# Tuning an antibody against the ribonuclease VapC

A tryptophan sits near the end of a short helix in VapC, a ribonuclease from Pseudomonadota. It belongs to a chemically varied site of leucines, aspartates and arginines, the target for the antibody Fv we follow here.

Target sequence: MTFVPDASIAAAWVLPDEDAPLADSALDRLGAETAKVPNVFWHELRNLLLTAQRRGRIDQRHADASIARLRLLPIMCPGETDDLQVMSLARSHQLTAYDASYLALAIREGCALVSLDRRLTGSAAAEGVPAFS

Starting antibody: VH: DVKLVESGGGLVKPGGSLKLSCAASGFTFSSYRMSWVRQTPEKRLEWVAIIRLSGSNKYYSDSVKGRFTISRDNAKNTLYLQMSSLKSEDTAMYYCTRPGKGKLALWNPYYWGQGTSVTVSS VL: DIQMTQSPASLSASVGETVTITCRASGNIYLLVAWYQQKQGKSPQLLVYNGDNLADGVPSRFSGSGSGTQYSLKINSLQPEDFGSYYCQHGNFRQMTFGGGTKLEIK

Modelled complex:
């Protein structure tokens, strides 16, 4: 089975002050399962780590190490998103294009979307995306 | 306080089987990954097995893969190691371990039990 | 698989000296290194994790450093209670590996 995590879930795996039981459950599924992500995932993740560094939560050495550690996980980028679908989902659910990219991928792959963002998970439920369990 | 108590060690002949137990207390057992680490008579530390929170994901060192099975009973706060086809090189002190807090220390044993001794000898 | 080569295998030093133990990984381990102390007849105890983070209750005279494949544990102002064995360790999501150990003896 597979699932689509957003960047906030992956950041919780490597940031020391994040306590997110949902992120722990998603991490527990990796190893026997593969995560799938849109291209924007890695851009957002780098930004989250840089922001954490600028706020003093981690230093540069740990930020760089965190991205490298995440690259060791079975996280796959299955390719190009459909621009018109992303734009349609963003409009319909009042999502950013970034968030709509995760939703579009979850719909295409027929698998659960995992996120700490209630608007995004609510949008996934409205689109008939399977619940993450 | 976190406490890990191993039991079930002993003397066994090559080819034999043995099941180790680790009773855990002082923390929410189901929220933590658990592992077995062994120390040989030569004082080398060797990882044996890792099990994740639900017990669905299990990882083994190459030296024990196919012969040992790690398991957990979250209702009983107990970690297990079923050992089969035992060899003389499996002679060691076996430690039950738990990681500390912080995601960055994912597979660094923080808490260790006192150990249970396994001797494989003919 | 990552192998950890620890040196020296044994070390003698006097109280008050500074000692350094090194560990070399066979590939980049991205600060995924920990250091353990084991006193005679006791279980190992974590000193340092993720390269340079001190575990709870560990005196500040202990410090970890390094990057890439080269990592060190430094003990400043050695105390009598610091004698014993020291191990480096690398772990990721699927495996762990320990160095061969360093026996620290107080002169």
């Amino acid at each position: 089975m597979t699932f689509v995590p957003d960047a906030s879930i992956a950041a919780a795996w490597v940031l020391p002050d994040e306590d997110a039981p949902l992120a722990d459950s998603a991490l527990d599924r990796l190893g026997a399962e593969t995560a799938k992500v849109p291209n924007v995932f890695w851009h957002e993740l780098r930004n989250l780590l840089l922001t954490a560094q600028r706020r003093g939560r981690i230093d540069q050495r740990h930020a760089d190490a965190s991205i490298a550690r995440l690259r060791l996980l079975p996280i796959m980028c299955p390719g190009e998103t459909d621009d018109l679908q992303v734009m349609s989902l963003a409009r319909s659910h009042q999502l950013t294009a970034y968030d709509a990219s995760y939703l579009a991928l979850a719909i295409r792959e027929g698998c659960a979307l995992v996120s700490l963002d209630r608007r995004l998970t609510g949008s996934a439920a409205a689109e008939g995306v399977p619940a993450f369990s | 306080d976190v406490k890990l108590v191993e039991s079930g060690g002993g003397l066994v002949k090559p080819g034999g089987s043995l099941k180790l137990s680790c009773a855990a207390s002082g923390f929410t057992f189901s929220s933590y990954r658990m592992s077995w680490v062994r120390q040989t008579p030569e004082k080398r530390l060797e990882w044996v097995a890792i099990i994740r929170l639900s017990g669905s994901n299990k990882y083994y060192s190459d030296s024990v893969k196919g012969r040992f099975t790690i398991s957990r009973d979250n209702a009983k706060n107990t970690l297990y190691l079923q050992m089969s086809s035992l060899k003389s090189e499996d002679t060691a002190m076996y430690y039950c371990t738990r990681p500390g807090k912080g995601k960055l220390a994912l597979w660094n044993p923080y808490y260790w039990g006192q150990g249970t001794s396994v001797t494989v000898s003919s | 698989d990552i192998q950890m080569t620890q040196s020296p295998a044994s070390l003698s030093a006097s109280v008050g000296e500074t000692v350094t133990i090194t560990c070399r990984a066979s590939g980049n381990i991205y600060l995924l290194v920990a250091w353990y102390q084991q006193k005679q007849g006791k279980s190992p105890q974590l000193l340092v994790y993720n390269g340079d983070n001190l575990a709870d209750g560990v005196p500040s005279r202990f410090s970890g450093s390094g990057s890439g494949t080269q990592y060190s544990l430094k003990i400043n102002s050695l105390q009598p209670e610091d004698f014993g064995s020291y191990y480096c360790q690398h772990g990721n999501f699927r495996q762990m590996t320990f160095g061969g150990g360093t026996k620290l003896e107080i002169k």

All structures and outcomes here are computed predictions, with no laboratory measurements behind them. Antibody residues carry H: for the heavy chain or L: for the light, while target residues have no prefix. Numbering runs sequentially along each chain rather than following an antibody scheme.

In the starting model, H:K103 and H:L104 of CDR-H3 lie against W13 and P16 respectively, and H:R52 meets D28 and L30. The light chain covers the helix bearing R61, H62 and R69. Each step mutates the best design so far, called the reference, and is compared with it.

## Step 1: H:52 and L:53

Mutating R to Y at position H:52 and N to Y at position L:53 gives a design that ranks lower. H:R52 hydrogen-bonds to the backbone of D28 and L30, whereas L:N53 only grazes H62. The variant cannot be placed reliably on the target. A rigid ring may be unable to reproduce the arginine's bonds, but either mutation could be responsible.

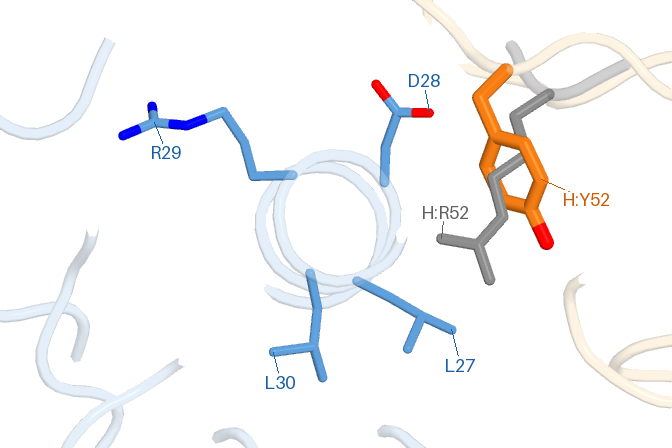
R to Y at position H:52 beside L27, D28, R29 and L30, with the old side chain gray, the new one orange and target residues blue. Here and below, any dashes link polar atoms that lie close in one sampled model; only those that persist from model to model count as bonds in the text.

## Step 2: H:53

Changing L to Q at position H:53 scores below the reference. The leucine only brushes D28, and the variant's placement is uncertain, so the contacts do not explain the decline.

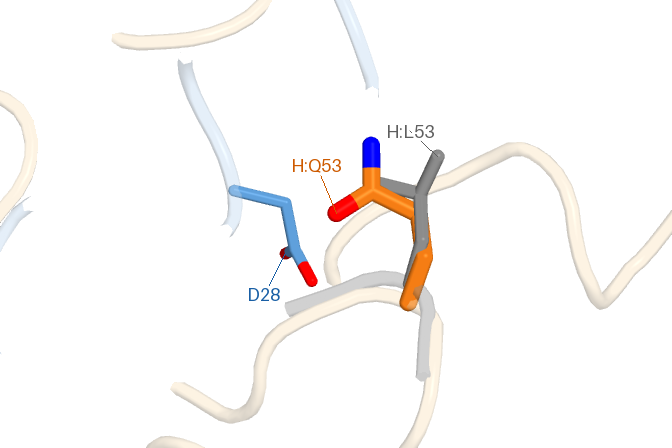
L to Q at position H:53 near D28, overlaid on the earlier pose.

## Step 3: H:33 and L:52

Together, R to K at position H:33 and D to K at position L:52 are predicted to be severely damaging. H:R33 scarcely reaches L27, but L:D52 forms a salt bridge with R61 and a hydrogen bond with H62. No dependable pose emerges for the variant. A plausible cause is the charge reversal, which would set lysine against the positive R61.

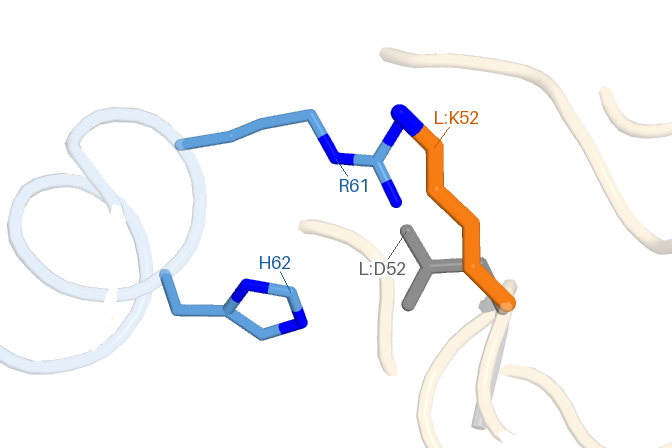
D to K at position L:52 near R61 and H62, overlaid on the earlier pose.

## Step 4: L:50 and L:52

With N to Y at position L:50 and D to Y at position L:52, the design ranks far lower. L:N50 lightly touches H62 and R69, close to the aspartate's salt bridge. The new contacts are uncertain, but the tyrosines remove a complementary charge and may crowd CDR-L2 against the helix.

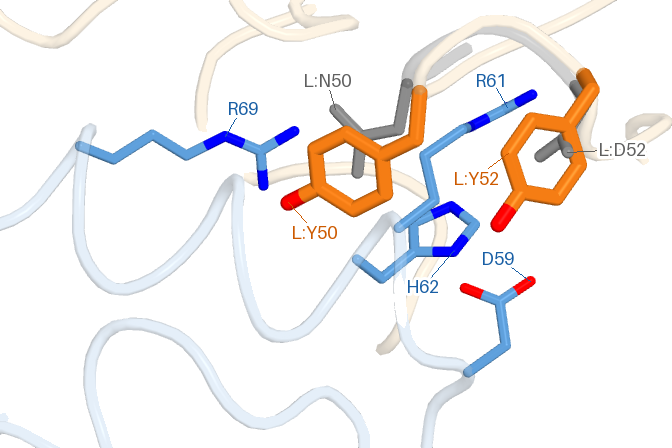
N to Y at position L:50 and D to Y at position L:52 near D59, R61, H62 and R69, overlaid on the earlier pose.

## Step 5: H:33, H:54 and L:31

This step combines R to S at position H:33, S to N at position H:54 and L to A at position L:31, and it scores below the reference. The original heavy-chain residues make little or no contact, while L:L31 rests against R61, H62 and A65. Alanine may be too short to cover that surface, though the variant yields no trustworthy pose to check. The starting design is still the reference.

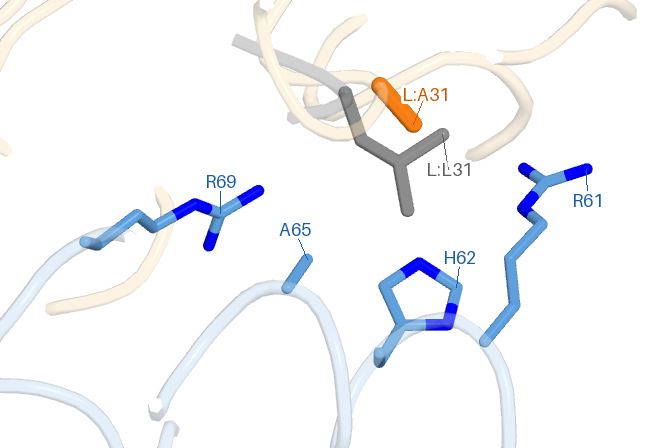
L to A at position L:31 near R61, H62, A65 and R69, overlaid on the earlier pose.

## Step 6: H:102 and L:32

Pairing G to L at position H:102 with L to M at position L:32 is predicted to be advantageous, and both are kept. The methionine lies against R69 as its predecessor does, and H:102 still has no consistent target contact. Elsewhere, H:L104 now meets L70, and the backbone of L:N50 hydrogen-bonds to H62. The loops may be settling more closely, though neither mutation can be credited alone.

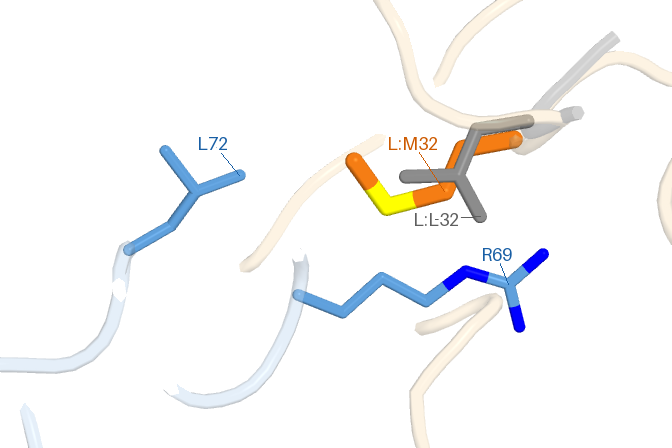
L to M at position L:32 beside R69 and L72.

## Step 7: H:99

The single mutation P to L at position H:99 ranks higher and becomes the reference. Neither residue holds a contact with the target, but the rest of CDR-H3 changes. H:L102 reaches L27, while H:K103 gains a salt bridge to D19 and a hydrogen bond to the L15 backbone. Meanwhile, H:L104 leaves L27 and L:L31 leaves A65. Proline restricts the backbone, so replacing it may let the loop adopt a more suitable shape.

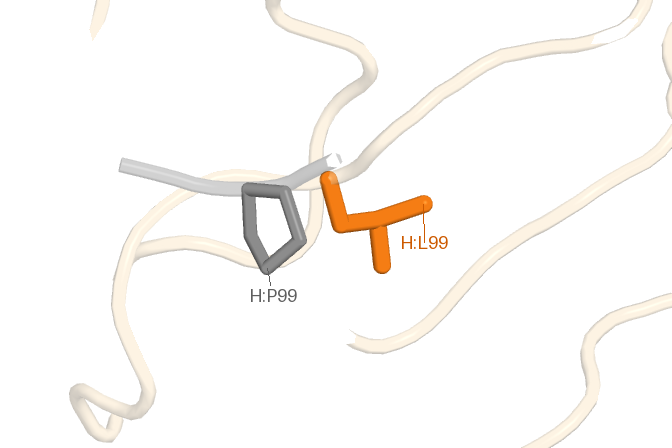
P to L at position H:99, with no target residue close enough to draw.

## Step 8: L:50

Substituting N to R at position L:50 is predicted to be damaging. The asparagine hydrogen-bonds to R69 and, through its backbone, to H62. Arginine merely leans on H62, and L:F93 also loses touch with G31. A long, positive side chain probably makes a poor neighbor for R69.

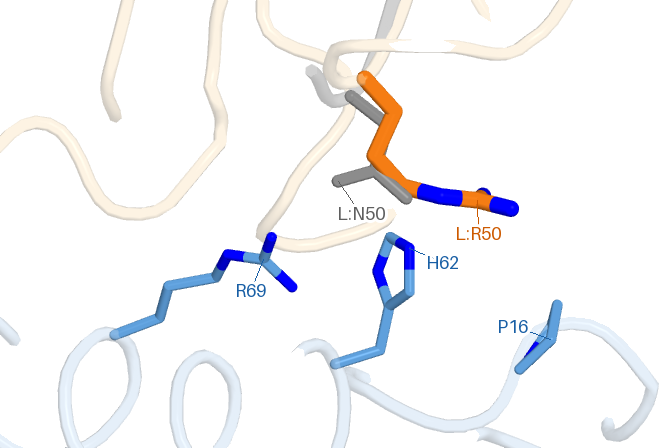
N to R at position L:50 with P16, H62 and R69.

## Step 9: H:104 and L:93

A variant with L to V at position H:104 and F to Y at position L:93 scores far below the reference. H:L104 nestles among V14, R69, L70 and L73, its backbone hydrogen-bonded to that of W13. The shorter, beta-branched valine keeps none of this. H:K103 also loses its D19 salt bridge, although H:R33 gains bridges to D24 and D28.

The tyrosine retains phenylalanine's contacts with G31, L73 and P74 and adds L30, making valine the likelier culprit.

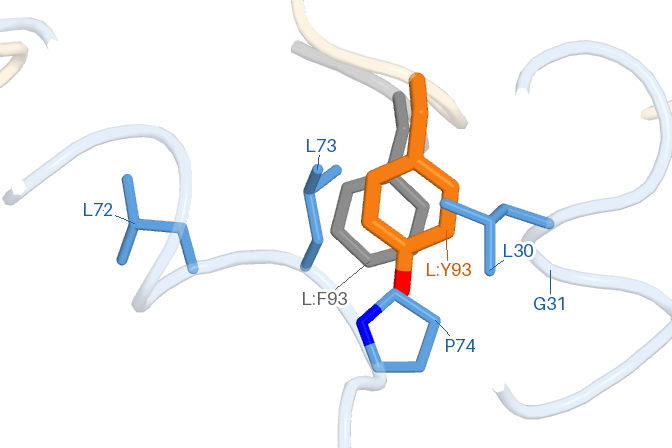
F to Y at position L:93 among L30, G31, L72, L73 and P74.

## Step 10: H:53

On its own, L to R at position H:53 is predicted to be tolerated, ranking about level with the reference, which stays unchanged. Arginine preserves leucine's contacts with D28 and adds a salt bridge there, a hydrogen bond to S25 and contact with D24. The cost of stripping water from these polar groups may cancel the gain.

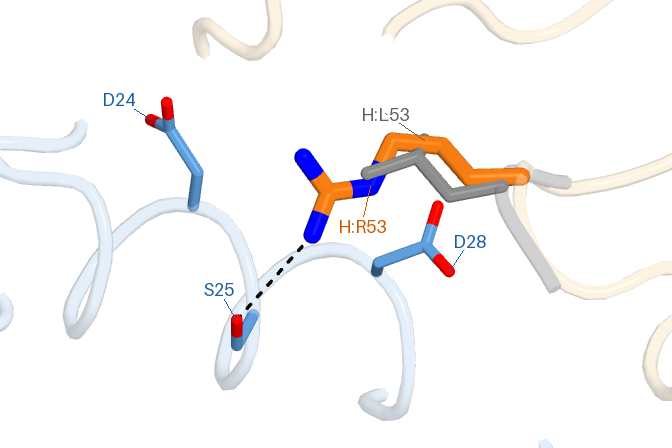
L to R at position H:53 beside D24, S25 and D28.

## Step 11: H:33 and H:53

Combining R to W at position H:33 with L to R at position H:53 ranks lower. The tryptophan hydrogen-bonds to D28, where H:R33 has no stable contact, and H:R53 keeps leucine's hold on D28. However, H:K101 and H:K103 lose their salt bridges to D19, and H:L104 replaces H:L102 against L27. Since H:R53 alone is neutral, the bulky tryptophan probably disturbs CDR-H3.

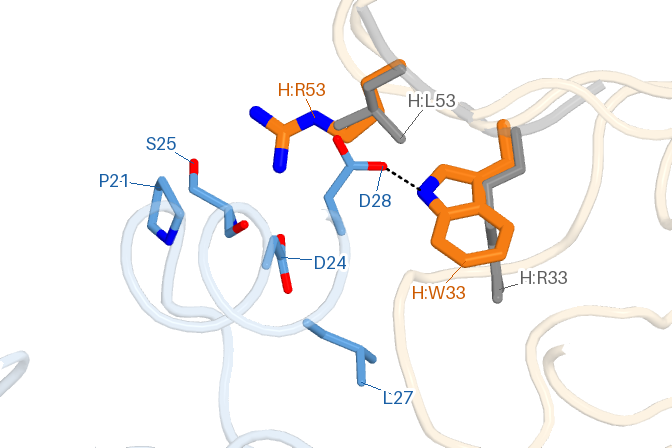
R to W at position H:33 and L to R at position H:53 with P21, D24, S25, L27 and D28.

## Step 12: H:52, H:53 and L:93

The trio of R to N at position H:52, L to R at position H:53 and F to L at position L:93 scores above the reference and replaces it. H:N52 gives up the bond to the L30 backbone but hydrogen-bonds to both the backbone and side chain of D28. H:R53 maintains the existing D28 contacts. L:L93 only skims the surface that phenylalanine covers, while L:Y30 gains contact with A65.

Compact asparagine may suit D28 better, but the improvement belongs to the combination.

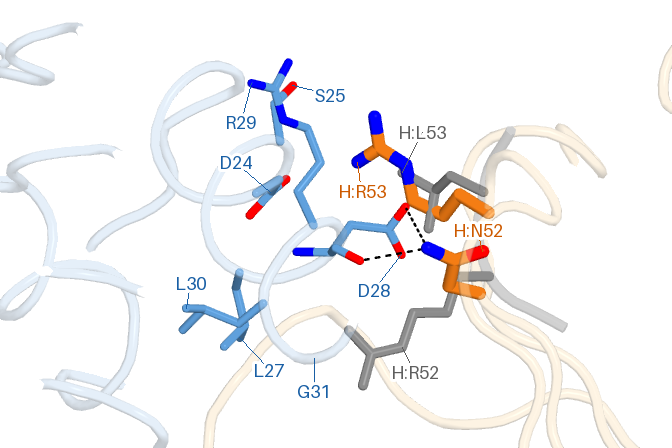
R to N at position H:52 and L to R at position H:53 beside D24, S25 and the stretch from L27 to G31.

## Step 13: H:33 and H:105

Introducing R to W at position H:33 and A to Q at position H:105 is predicted to be damaging. Tryptophan, like the arginine, hardly engages the target, and glutamine loses alanine's faint touch on R69. H:L102 comes away from D24, L27 and D28, despite gains elsewhere such as L:M32 meeting L72. As in step 11, tryptophan may be displacing CDR-H3.

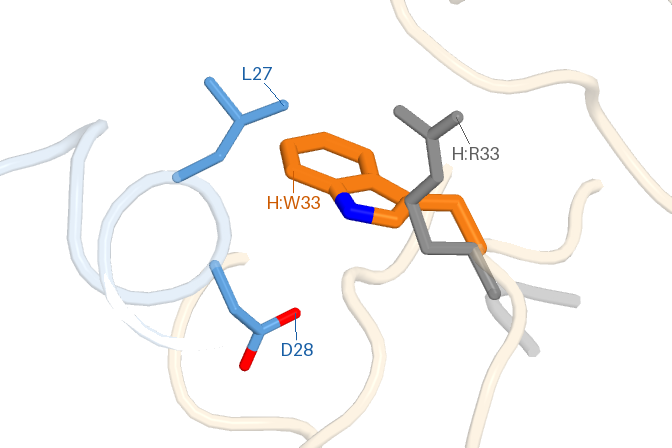
R to W at position H:33 near L27 and D28.

## Step 14: H:59, H:104 and L:52

With Y to S at position H:59, L to V at position H:104 and D to N at position L:52, the design ranks far lower. H:Y59 has only glancing contacts to lose. Valine again fails to engage leucine's hydrophobic patch, and H:K103 loses its bridge to D19. Neutral L:N52 forfeits the R61 salt bridge and only just reaches H62. Losses on both chains probably contribute.

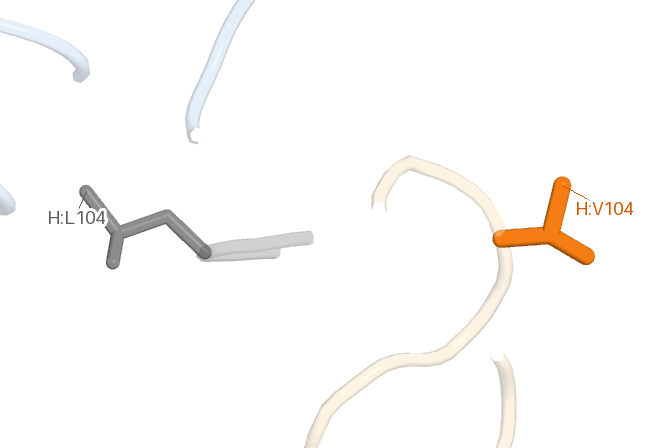
L to V at position H:104, with the old binder overlaid on the new pose and no target residue close enough to draw.

## Step 15: H:57 and H:104

Mutating N to S at position H:57 and L to K at position H:104 scores far below the reference. H:N57 hydrogen-bonds to the backbone of D28, L30 and A32, while the shorter serine reaches only A32. Lysine makes no lasting target contact, and its neighbor H:K103 slips off W13. Burying a charge among V14, L70 and L73 is likely costly, though the serine may share the blame.

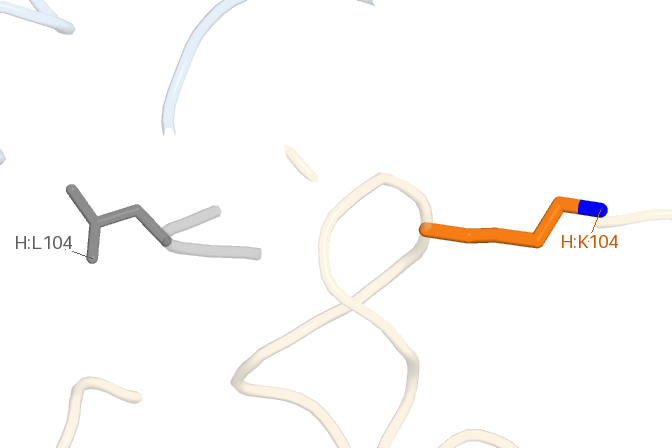
L to K at position H:104, with the old binder overlaid on the new pose and no target residue near enough to show.

## What VapC wants from a binder

The best design comes from step 12. It ranks far higher than the start and has a confidently predicted interface, carrying H:N52, H:R53, H:L99, H:L102, L:M32 and L:L93.

Final antibody: VH: DVKLVESGGGLVKPGGSLKLSCAASGFTFSSYRMSWVRQTPEKRLEWVAIINRSGSNKYYSDSVKGRFTISRDNAKNTLYLQMSSLKSEDTAMYYCTRLGKLKLALWNPYYWGQGTSVTVSS VL: DIQMTQSPASLSASVGETVTITCRASGNIYLMVAWYQQKQGKSPQLLVYNGDNLADGVPSRFSGSGSGTQYSLKINSLQPEDFGSYYCQHGNLRQMTFGGGTKLEIK

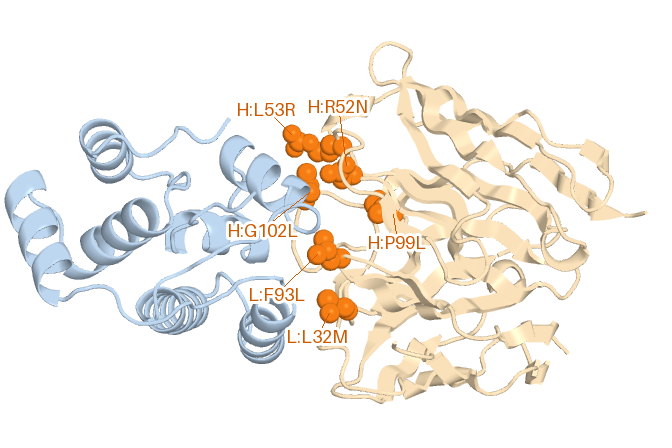
The final complex, with the target pale blue, the binder pale orange and side chains that differ from the start as orange spheres.

The predictions favor leucine at H:104, set among V14, L27, R69, L70 and L73 with its backbone paired to W13. Beside it, a positive H:K103 meets D19 and a hydrophobic H:L102 covers L27, apparently helped by leucine in place of proline at H:99.

Around D28, the models favor hydrogen-bonding amides at H:52 and H:57, while H:53 accepts leucine or arginine better than glutamine. Along the arginine-bearing helix, they favor a negative charge at L:52, a small polar residue at L:50, and packing from L:Y30, L:L31 and L:M32.

The predictions argue against arginine at L:50. They also disfavor valine or lysine at H:104, tryptophan at H:33 and loss of the L:52 aspartate, although these appear only alongside other mutations. New contacts elsewhere are not expected to make up for pulling CDR-H3 off its hydrophobic patch.